# Antibody replacements against a GIY-YIG nuclease family protein

The target, an archaeal GIY-YIG nuclease family protein: MPKLHESDITGKITCHNVPEVSGVYLITDLNGEVLYVGHSDCLRRRIAYLESGTELHTASRLLINYQSKSEKAFAHWIICENYKARERQLKQKYNPPWNKK

The starting antibody Fv, numbered sequentially along each chain (H: marks heavy, L: light; unprefixed residues are the target's): VH: QVHLVQSGSELKKPGASVKVSCKASGYSITDYRIKWVRQAPGQGLEWMGWIGVDEDSQAYAQGFTGRFVFSLDTSVDTAFLEISSLKTEDTGIYYCATELFSFGPSPFSILISKTVWGRGTLVTVSS VL: QSVLTQPPSASGTPGQSVNISCSGSSSNIGGQYVYWYQQLPGTAPKLLIYRNDERPSGVPDRFSGSKSDTSASLAISGLRSEDEADYYCATTDYRLKAYLFGGGTKLTVL

In silico complex, binder last:
């Protein structure tokens, strides 16, 4: 079971701390198992919209369903210039189940 | 004072084009996505899609993927809906809308602090 | 008709309560958030309820939302004449990859 390596991240989300910069984000369960890896031009907006229910994004659908079962998810972010390449690298590393569908 | 100000009514012939504007004031359109909703005369609401500034930040509902184009001009905080090759069935009121929100007290939660709808733009297409 | 099914009309008298139903499926209401909109005659819609049962600032608590399984309900207590409007449920459908509005319910306050 691939668990998040803290060396891979720049920071951990609290709901109010997500930066307004481009980068890579990861969604994990309580145990740090990586469920999803994505990228955004603005991490703060992407994280906000994932749970809003106004987005047709796969991560949003799965996150809403996951949390409706009283499960907790956590977000983590990586600030980097080459974030699309980093996203691909991390998808290969963690093989996240939500990225498969 | 948050407002979405839409352009005025349009009367067009079939085959023409129209561009509806939706100007935000009191906030920046870079912060929140703009939704577009159509209402044909005497009919219910019909979701058309949304647009934002992020990469891959637009979606069109099925049925709106051809002649309908969303765009933004962030320098003047204005969203646009362009409809080409107008048909008489495009007649209706076109609304822009957004929700201003913040994170709630728990992880992955939001609170909508304010909802904003434009007053609508009537587009009439008749020969 | 509409993927989300609402009764076409509802009615009540001032001071009473009314419920407006919205029926969907497991790919929309069953797994996604439900929103409710009010549209007064000749005006833009207004969001009443988001995420099944939450109210935006300024919406009175006599409006409440709920859902169970694949159905949702908007309850309006203490009916007032100004509540006479069209009411729409809305949600996303992950199989259709679409945002959906119900067909709408015209509420008459008698």
């Amino acid at each position: 079971m691939p668990k998040l390596h803290e060396s891979d991240i720049t920071g951990k989300i609290t709901c109010h701390n997500v930066p307004e910069v481009s980068g890579v984000y990861l969604i994990t369960d309580l145990n740090g198992e990586v469920l999803y890896v994505g990228h955004s031009d603005c991490l703060r907006r992407r994280i906000a919209y994932l749970e809003s229910g106004t987005e047709l994004h796969t991560a949003s659908r799965l996150l809403i369903n996951y949390q409706s079962k009283s499960e907790k998810a956590f977000a983590h972010w990586i600030i980097c210039e080459n974030y699309k390449a980093r996203e691909r690298q991390l998808k290969q590393k963690y093989n996240p189940p939500w990225n498969k569908k | 004072q948050v407002h979405l100000v839409q352009s005025g009514s349009e009367l067009k012939k079939p085959g023409a084009s129209v561009k509806v504007s939706c100007k935000a004031s009191g906030y920046s359109i870079t912060d929140y996505r703009i939704k577009w909703v159509r209402q044909a005369p005497g009919q219910g609401l019909e979701w058309m899609g949304w647009i934002g500034v992020d990469e891959d930040s637009q979606a069109y509902a099925q049925g709106f993927t051809g002649r309908f184009v969303f765009s933004l001009d962030t320098s003047v905080d204005t969203a646009f809906l362009e409809i080409s090759s107008l048909k008489t069935e495009d007649t209706g009121i076109y609304y822009c809308a957004t929700e201003l929100f913040s994170f709630g007290p728990s992880p992955f939660s939001i609170l909508i602090s304010k909802t904003v709808w434009g007053r609508g733009t009537l587009v009439t297409v008749s020969s | 008709q509409s993927v989300l099914t609402q009764p076409p009309s509802a009615s009540g008298t001032p001071g009473q309560s009314v419920n407006i139903s919205c029926s969907g499926s497991s790919s929309n209401i069953g797994g996604q958030y439900v929103y409710w909109y009010q549209q007064l005659p000749g005006t833009a819609p207004k969001l009443l309820i988001y995420r099944n049962d939450e109210r935006p600032s300024g919406v009175p608590d006599r409006f409440s939302g709920s859902k169970s399984d694949t159905s949702a309900s908007l309850a309006i207590s203490g009916l007032r004449s100004e509540d006479e409007a069209d009411y729409y449920c809305a949600t996303t459908d992950y199989r259709l990859k679409a945002y959906l509005f119900g067909g709408g319910t015209k509420l008459t306050v008698l």

All structures and binding outcomes here are computed, not measured.

## 1. Positions H:55 and L:33

Problem: In which direction do E to Y at position H:55 and Y to Q at position L:33 push predicted binding?

Solution: Downward. Neither the start nor this mutant is placed reliably on the target, so contacts cannot explain the loss. The start remains the running best.

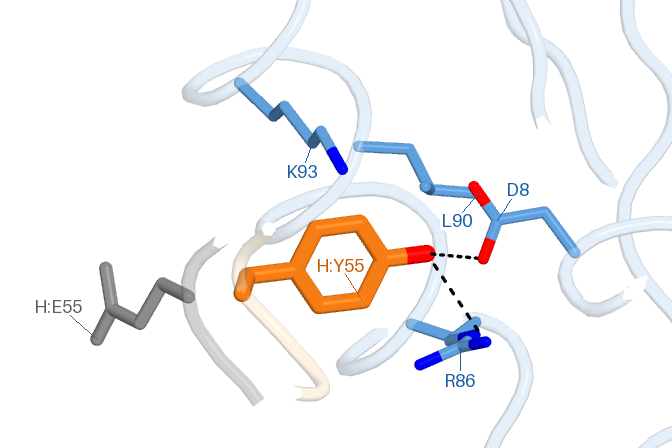
E to Y at H:55 near target D8, R86, L90 and K93, with the old binder overlaid on the new pose (old side chain gray, new orange, target blue). Dashes in these pictures mark polar contacts in a single prediction; only those that persist from model to model count as bonds in the text.

## 2. Positions H:106 and H:109

Problem: If the binder carried S to N at position H:106 and S to E at position H:109, would predicted binding get stronger?

Solution: No, it would weaken. These CDR-H3 replacements add an amide and a negative charge, but the docking stays too uncertain to interpret. Both are dropped.

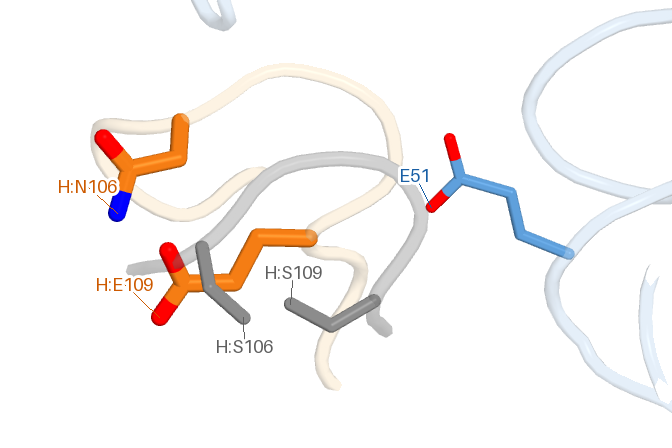
S to N at H:106 and S to E at H:109, with target E51.

## 3. Positions H:110, L:35, L:92 and L:99

Problem: How would you rate I to Q at position H:110, Y to W at position L:35, T to D at position L:92 and Y to R at position L:99?

Solution: Harmful to predicted binding, most likely. Three loops change at once, with no trustworthy binding geometry to show which matters. The start stands.

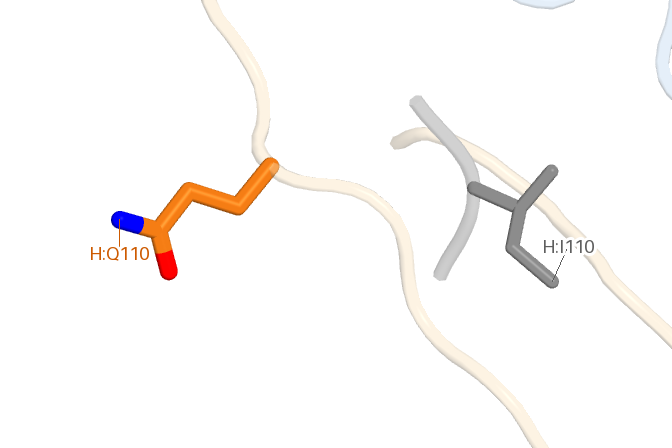
I to Q at H:110, with the old binder overlaid on the new pose and no target residue near enough to draw.

## 4. Positions L:33, L:35 and L:92

Problem: What's the likely effect of Y to I at position L:33, Y to R at position L:35 and T to S at position L:92?

Solution: A predicted loss in binding. CDR-L1 gives up its aromatic rings, but their role cannot be read from so uncertain a complex. Nothing is kept.

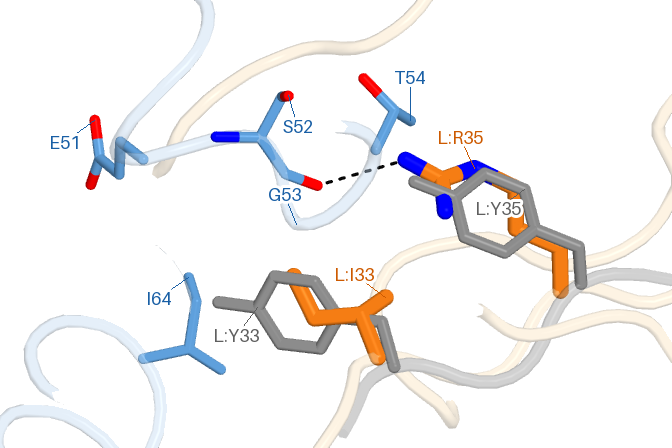
Y to I at L:33 and Y to R at L:35, with target E51, S52, G53, T54 and I64.

## 5. Positions H:55, H:101 and L:33

Problem: Are E to P at position H:55, F to I at position H:101 and Y to E at position L:33 bad news for binding?

Solution: Yes, the prediction is worse. Again no dependable arrangement emerges to explain why, and the start remains the running best.

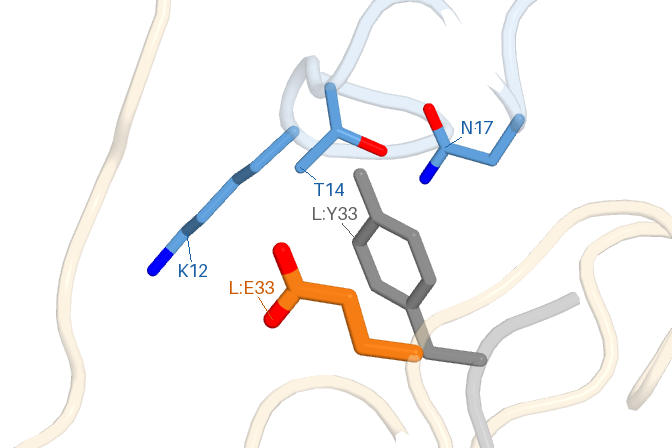
Y to E at L:33 near target K12, T14 and N17, with the old binder overlaid on the new pose.

## 6. Positions H:54, H:102 and L:97

Problem: Would a mutant with D to E at position H:54, S to D at position H:102 and K to E at position L:97 bind better or worse than the running best?

Solution: Better, by prediction, and a credible pose appears. In CDR-H2, H:E54 lies against D41 and forms a salt bridge with R45. In CDR-L3, L:E97 rests against R61, while H:D102 finds no lasting partner. Longer reach and added negative charge plausibly suit these target arginines, though no single replacement can be credited. This becomes the running best.

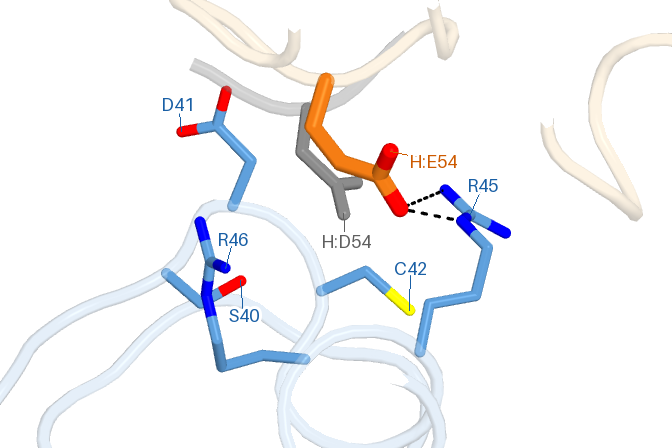
D to E at H:54, with target S40, D41, C42, R45 and R46.

## 7. Positions H:104, H:105 and L:35

Problem: Which way do G to E at position H:104, P to V at position H:105 and Y to N at position L:35 push predicted binding?

Solution: Sharply downward, and the pose becomes unreliable. H:G104 and H:P105 only graze C15, but glycine and proline may shape CDR-H3. L:Y35 hydrogen-bonds to the S52 backbone and touches T54, which a shorter asparagine may not reach. The mutant is dropped.

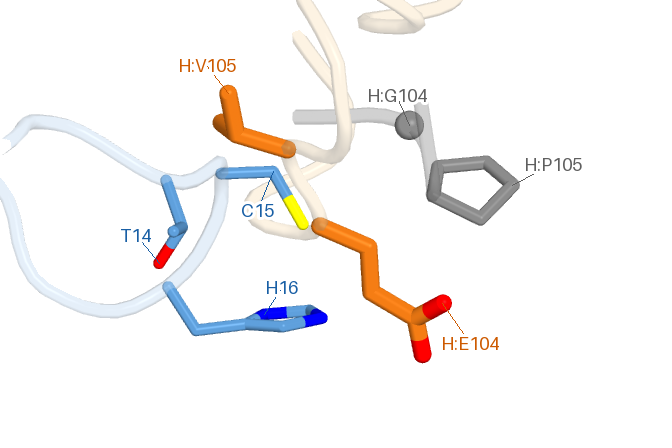
G to E at H:104 and P to V at H:105 near target T14, C15 and H16, with the mutant overlaid on the earlier pose.

## 8. Positions H:33 and H:108

Problem: With R to N at position H:33 and F to W at position H:108, would predicted binding get stronger?

Solution: Yes. In CDR-H1, H:R33 forms a salt bridge with target E55 but sits near the like-charged R46. Neutral H:N33 removes that possible repulsion, hydrogen-bonds to E55 and keeps the Y49 contacts.

In CDR-H3, H:W108 loses phenylalanine's contact with I47 but retains E51, L63, A73, F74 and A75. It adds a hydrogen bond to the A73 backbone, which a phenyl ring cannot offer. Elsewhere, H:D102 pairs with R44, and H:E54 bonds to the D41 and C42 backbones. Both replacements carry forward.

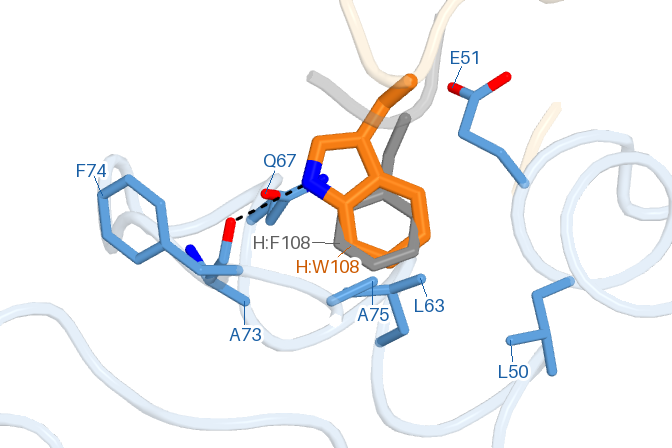
F to W at H:108, with target E51, L63, Q67, A73, F74 and A75.

## 9. Positions H:32 and H:101

Problem: How would you rate Y to W at position H:32 with F to Q at position H:101?

Solution: Probably harmful to computed binding. H:W32 meets Y49 more fully than tyrosine does, but H:Q101 touches only Y49, where phenylalanine also covers A48. H:E54 loses its packing against R45 and its bond to C42. Reduced nonpolar cover on this target helix may contribute. Neither replacement stays.

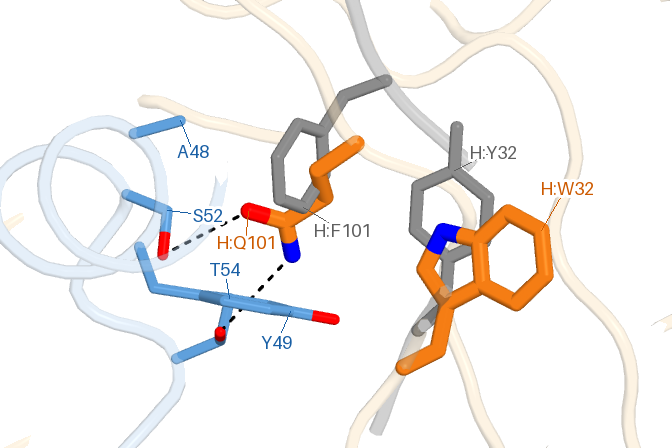
Y to W at H:32 and F to Q at H:101, with target A48, Y49, S52 and T54.

## 10. Positions H:103, H:106, L:92 and L:94

Problem: What's the likely effect of F to Q at position H:103, S to E at position H:106, T to L at position L:92 and Y to F at position L:94?

Solution: A predicted gain. H:F103 lies against V18, R44, I47 and A48. Glutamine gives up I47 and A48 but touches H16 and hydrogen-bonds to R44 and the backbones of C15, N17 and V18. An amide seems well matched to this loop's available backbone groups.

L:L92 settles against L56 and R61, whereas threonine only skims G53 and L56. L:F94 keeps tyrosine's contacts with R61 and N65, and H:E106 merely brushes C15. H:W108 also gains a bond to Q67, although H:E54 loses some contacts. All four join the running best, with credit shared.

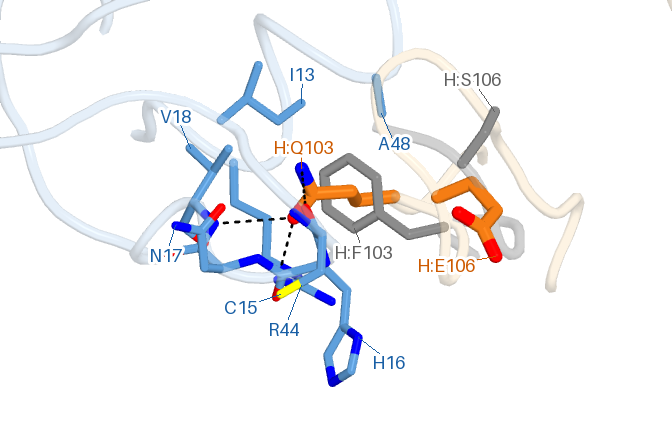
F to Q at H:103 and S to E at H:106, with target C15, H16, N17, V18 and R44.

## 11. Positions L:31 and L:33

Problem: Are G to L at position L:31 and Y to F at position L:33 bad news for binding?

Solution: Yes, very bad in the prediction, with no reliable pose left. L:Y33 touches E51 and I64 and hydrogen-bonds to E51, and phenylalanine lacks the hydroxyl for such a bond. L:G31 lightly contacts I64, N65 and S68, where leucine may not fit. Either could be responsible, and both are dropped.

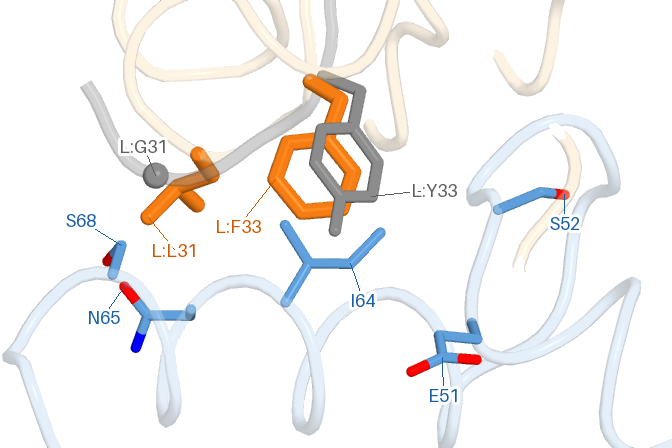
G to L at L:31 and Y to F at L:33, with target E51, S52, I64, N65 and S68.

## 12. Positions H:31 and L:51

Problem: How would a mutant carrying D to Y at position H:31 and R to I at position L:51 bind the target, compared with the running best?

Solution: Far worse, by prediction. In CDR-L2, L:R51 forms a salt bridge with target E51, which isoleucine hardly reaches. H:Y31 meets E20 and C42 but loses the bond from its backbone to R45. Bonds from H:S57 to R46 and from H:Q103 to N17 and V18 also vanish. These polar losses probably outweigh the new packing, and the mutant is dropped.

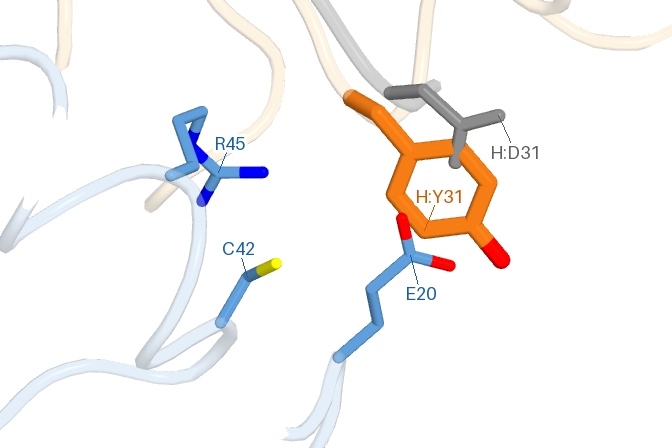
D to Y at H:31 near target E20, C42 and R45, with the old binder overlaid on the new pose.

## 13. Positions H:33, H:103, H:108 and L:97

Problem: In which direction do N to L at position H:33, Q to F at position H:103, W to I at position H:108 and E to K at position L:97 push predicted binding?

Solution: Steeply downward. H:L33 gains Y49 contacts but loses the bond to target E55. H:F103 cannot make glutamine's hydrogen bonds, and H:I108 covers tryptophan's patch without bonding to Q67 or A73. L:K97 touches L56 in place of the R61 salt bridge. Packing alone seems a poor substitute for these polar links. The running best holds.

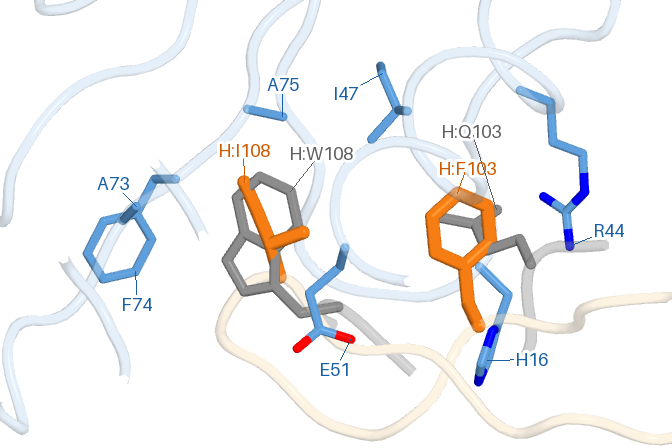
Q to F at H:103 and W to I at H:108, with target H16, R44, I47, E51, A73, F74 and A75.

## 14. Positions H:33, H:101 and L:94

Problem: Would N to F at position H:33, F to Y at position H:101 and F to W at position L:94 strengthen predicted binding?

Solution: No, it would weaken greatly, leaving the docking uncertain. Each side chain grows at an existing contact: H:33 against target E55, H:101 against Y49 and S52, and L:94 against R61 and N65. Crowding is plausible, as is losing asparagine's hydrogen bond. None is kept.

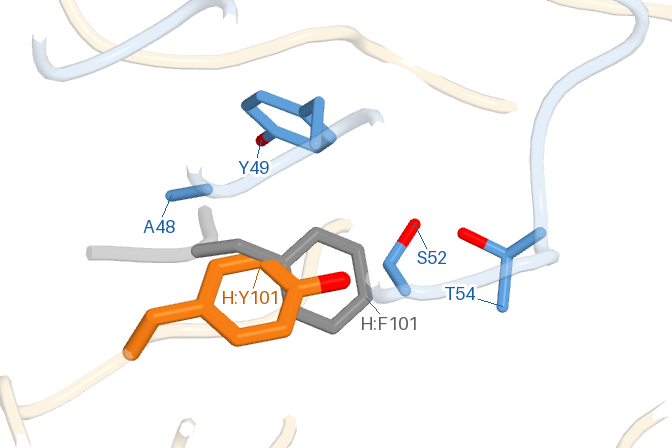
F to Y at H:101, with target A48, Y49, S52 and T54.

## 15. Positions H:31, H:32 and H:57

Problem: How would you rate D to E at position H:31, Y to R at position H:32 and S to V at position H:57?

Solution: Neutral for predicted binding, most likely. H:E31 preserves the bond from its backbone to R45. Where tyrosine only grazes Y49, H:R32 hydrogen-bonds to it and forms a salt bridge with target E55. H:V57, however, loses serine's bond to R46. Gains and losses may cancel, and the running best is unchanged.

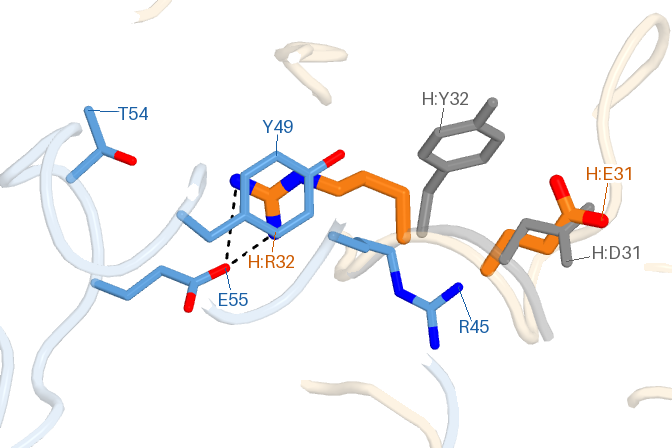
D to E at H:31 and Y to R at H:32, with target R45, Y49, T54 and E55.

## 16. Positions H:54, H:104 and L:94

Problem: What's the likely effect of E to M at position H:54, G to L at position H:104 and F to L at position L:94?

Solution: A predicted loss. Despite lying near acidic D41, H:E54 forms salt bridges with R45 and R46 and hydrogen-bonds to S40 and the D41 backbone. Methionine only rests against R45 and Y49. The two leucines keep their predecessors' contacts, so the missing carboxylate is the leading suspect, though H:D102 also loses R44 and H:Q103 loses N17. The mutant is dropped.

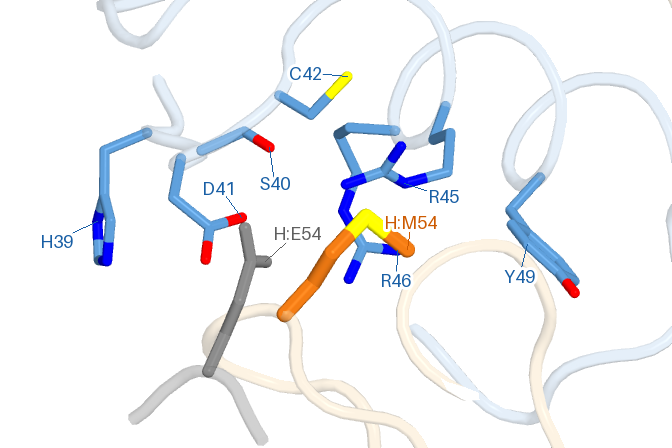
E to M at H:54, with target S40, D41, R45, R46 and Y49.

## 17. Positions H:32 and H:110

Problem: Are Y to F at position H:32 and I to V at position H:110 bad news for binding?

Solution: No, the prediction improves, and both are kept. H:F32 still just brushes Y49, while H:V110 retains A48 but loses E51 and S52, so local contacts do not explain the gain. Elsewhere, H:D56 gains a salt bridge with R46 and a hydrogen bond to H57, and H:W108 rests against Q67, while H:D31 loses its bond to R45. The binder may be settling slightly differently.

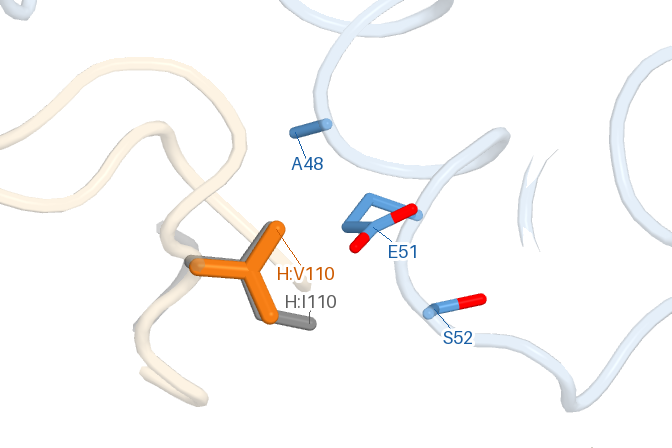
I to V at H:110, with target A48, E51 and S52.

## What the predictions favor

The best design overall combines the replacements of mutants 6, 8, 10 and 17: VH: QVHLVQSGSELKKPGASVKVSCKASGYSITDFNIKWVRQAPGQGLEWMGWIGVEEDSQAYAQGFTGRFVFSLDTSVDTAFLEISSLKTEDTGIYYCATELFDQGPEPWSVLISKTVWGRGTLVTVSS VL: QSVLTQPPSASGTPGQSVNISCSGSSSNIGGQYVYWYQQLPGTAPKLLIYRNDERPSGVPDRFSGSKSDTSASLAISGLRSEDEADYYCATLDFRLEAYLFGGGTKLTVL

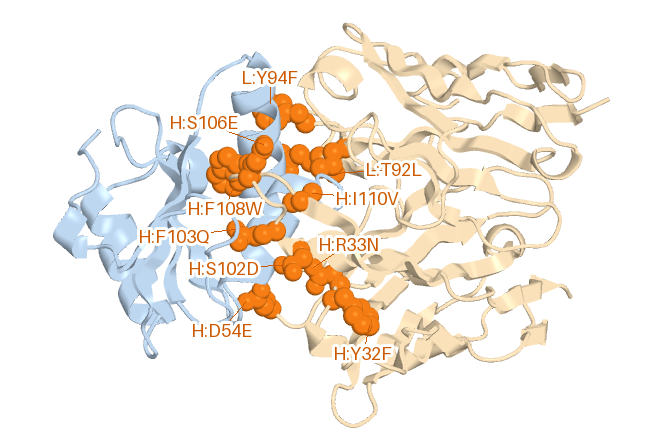
The whole final complex, with the target pale blue, the binder pale orange and side chains that differ from the start as orange spheres.

Its predicted binding is far better than the start's, with moderate confidence in the interface. Because replacements come in groups, preferences at single positions are inferences.

The predictions favor acids facing the target's arginines: H:E54 at R45 and R46, H:D56 at R46, H:D102 at R44 and L:E97 at R61. Target E51 instead takes the positive L:R51 and the hydroxyl of L:Y33.

They also favor side chains that both pack and hydrogen-bond: H:Q103 along the H16 to V18 loop, H:W108 against L63, Q67 and A73 to A75, H:N33 at target E55, and L:Y35 at S52. Nonpolar cover comes from H:F101 over Y49, L:L92 against L56, and L:F94 beside R61 and N65.

They argue against trading these polar partners for purely hydrophobic residues, placing positive charge near R46 or R61, and adding bulk at the glycines L:G31 and H:G104.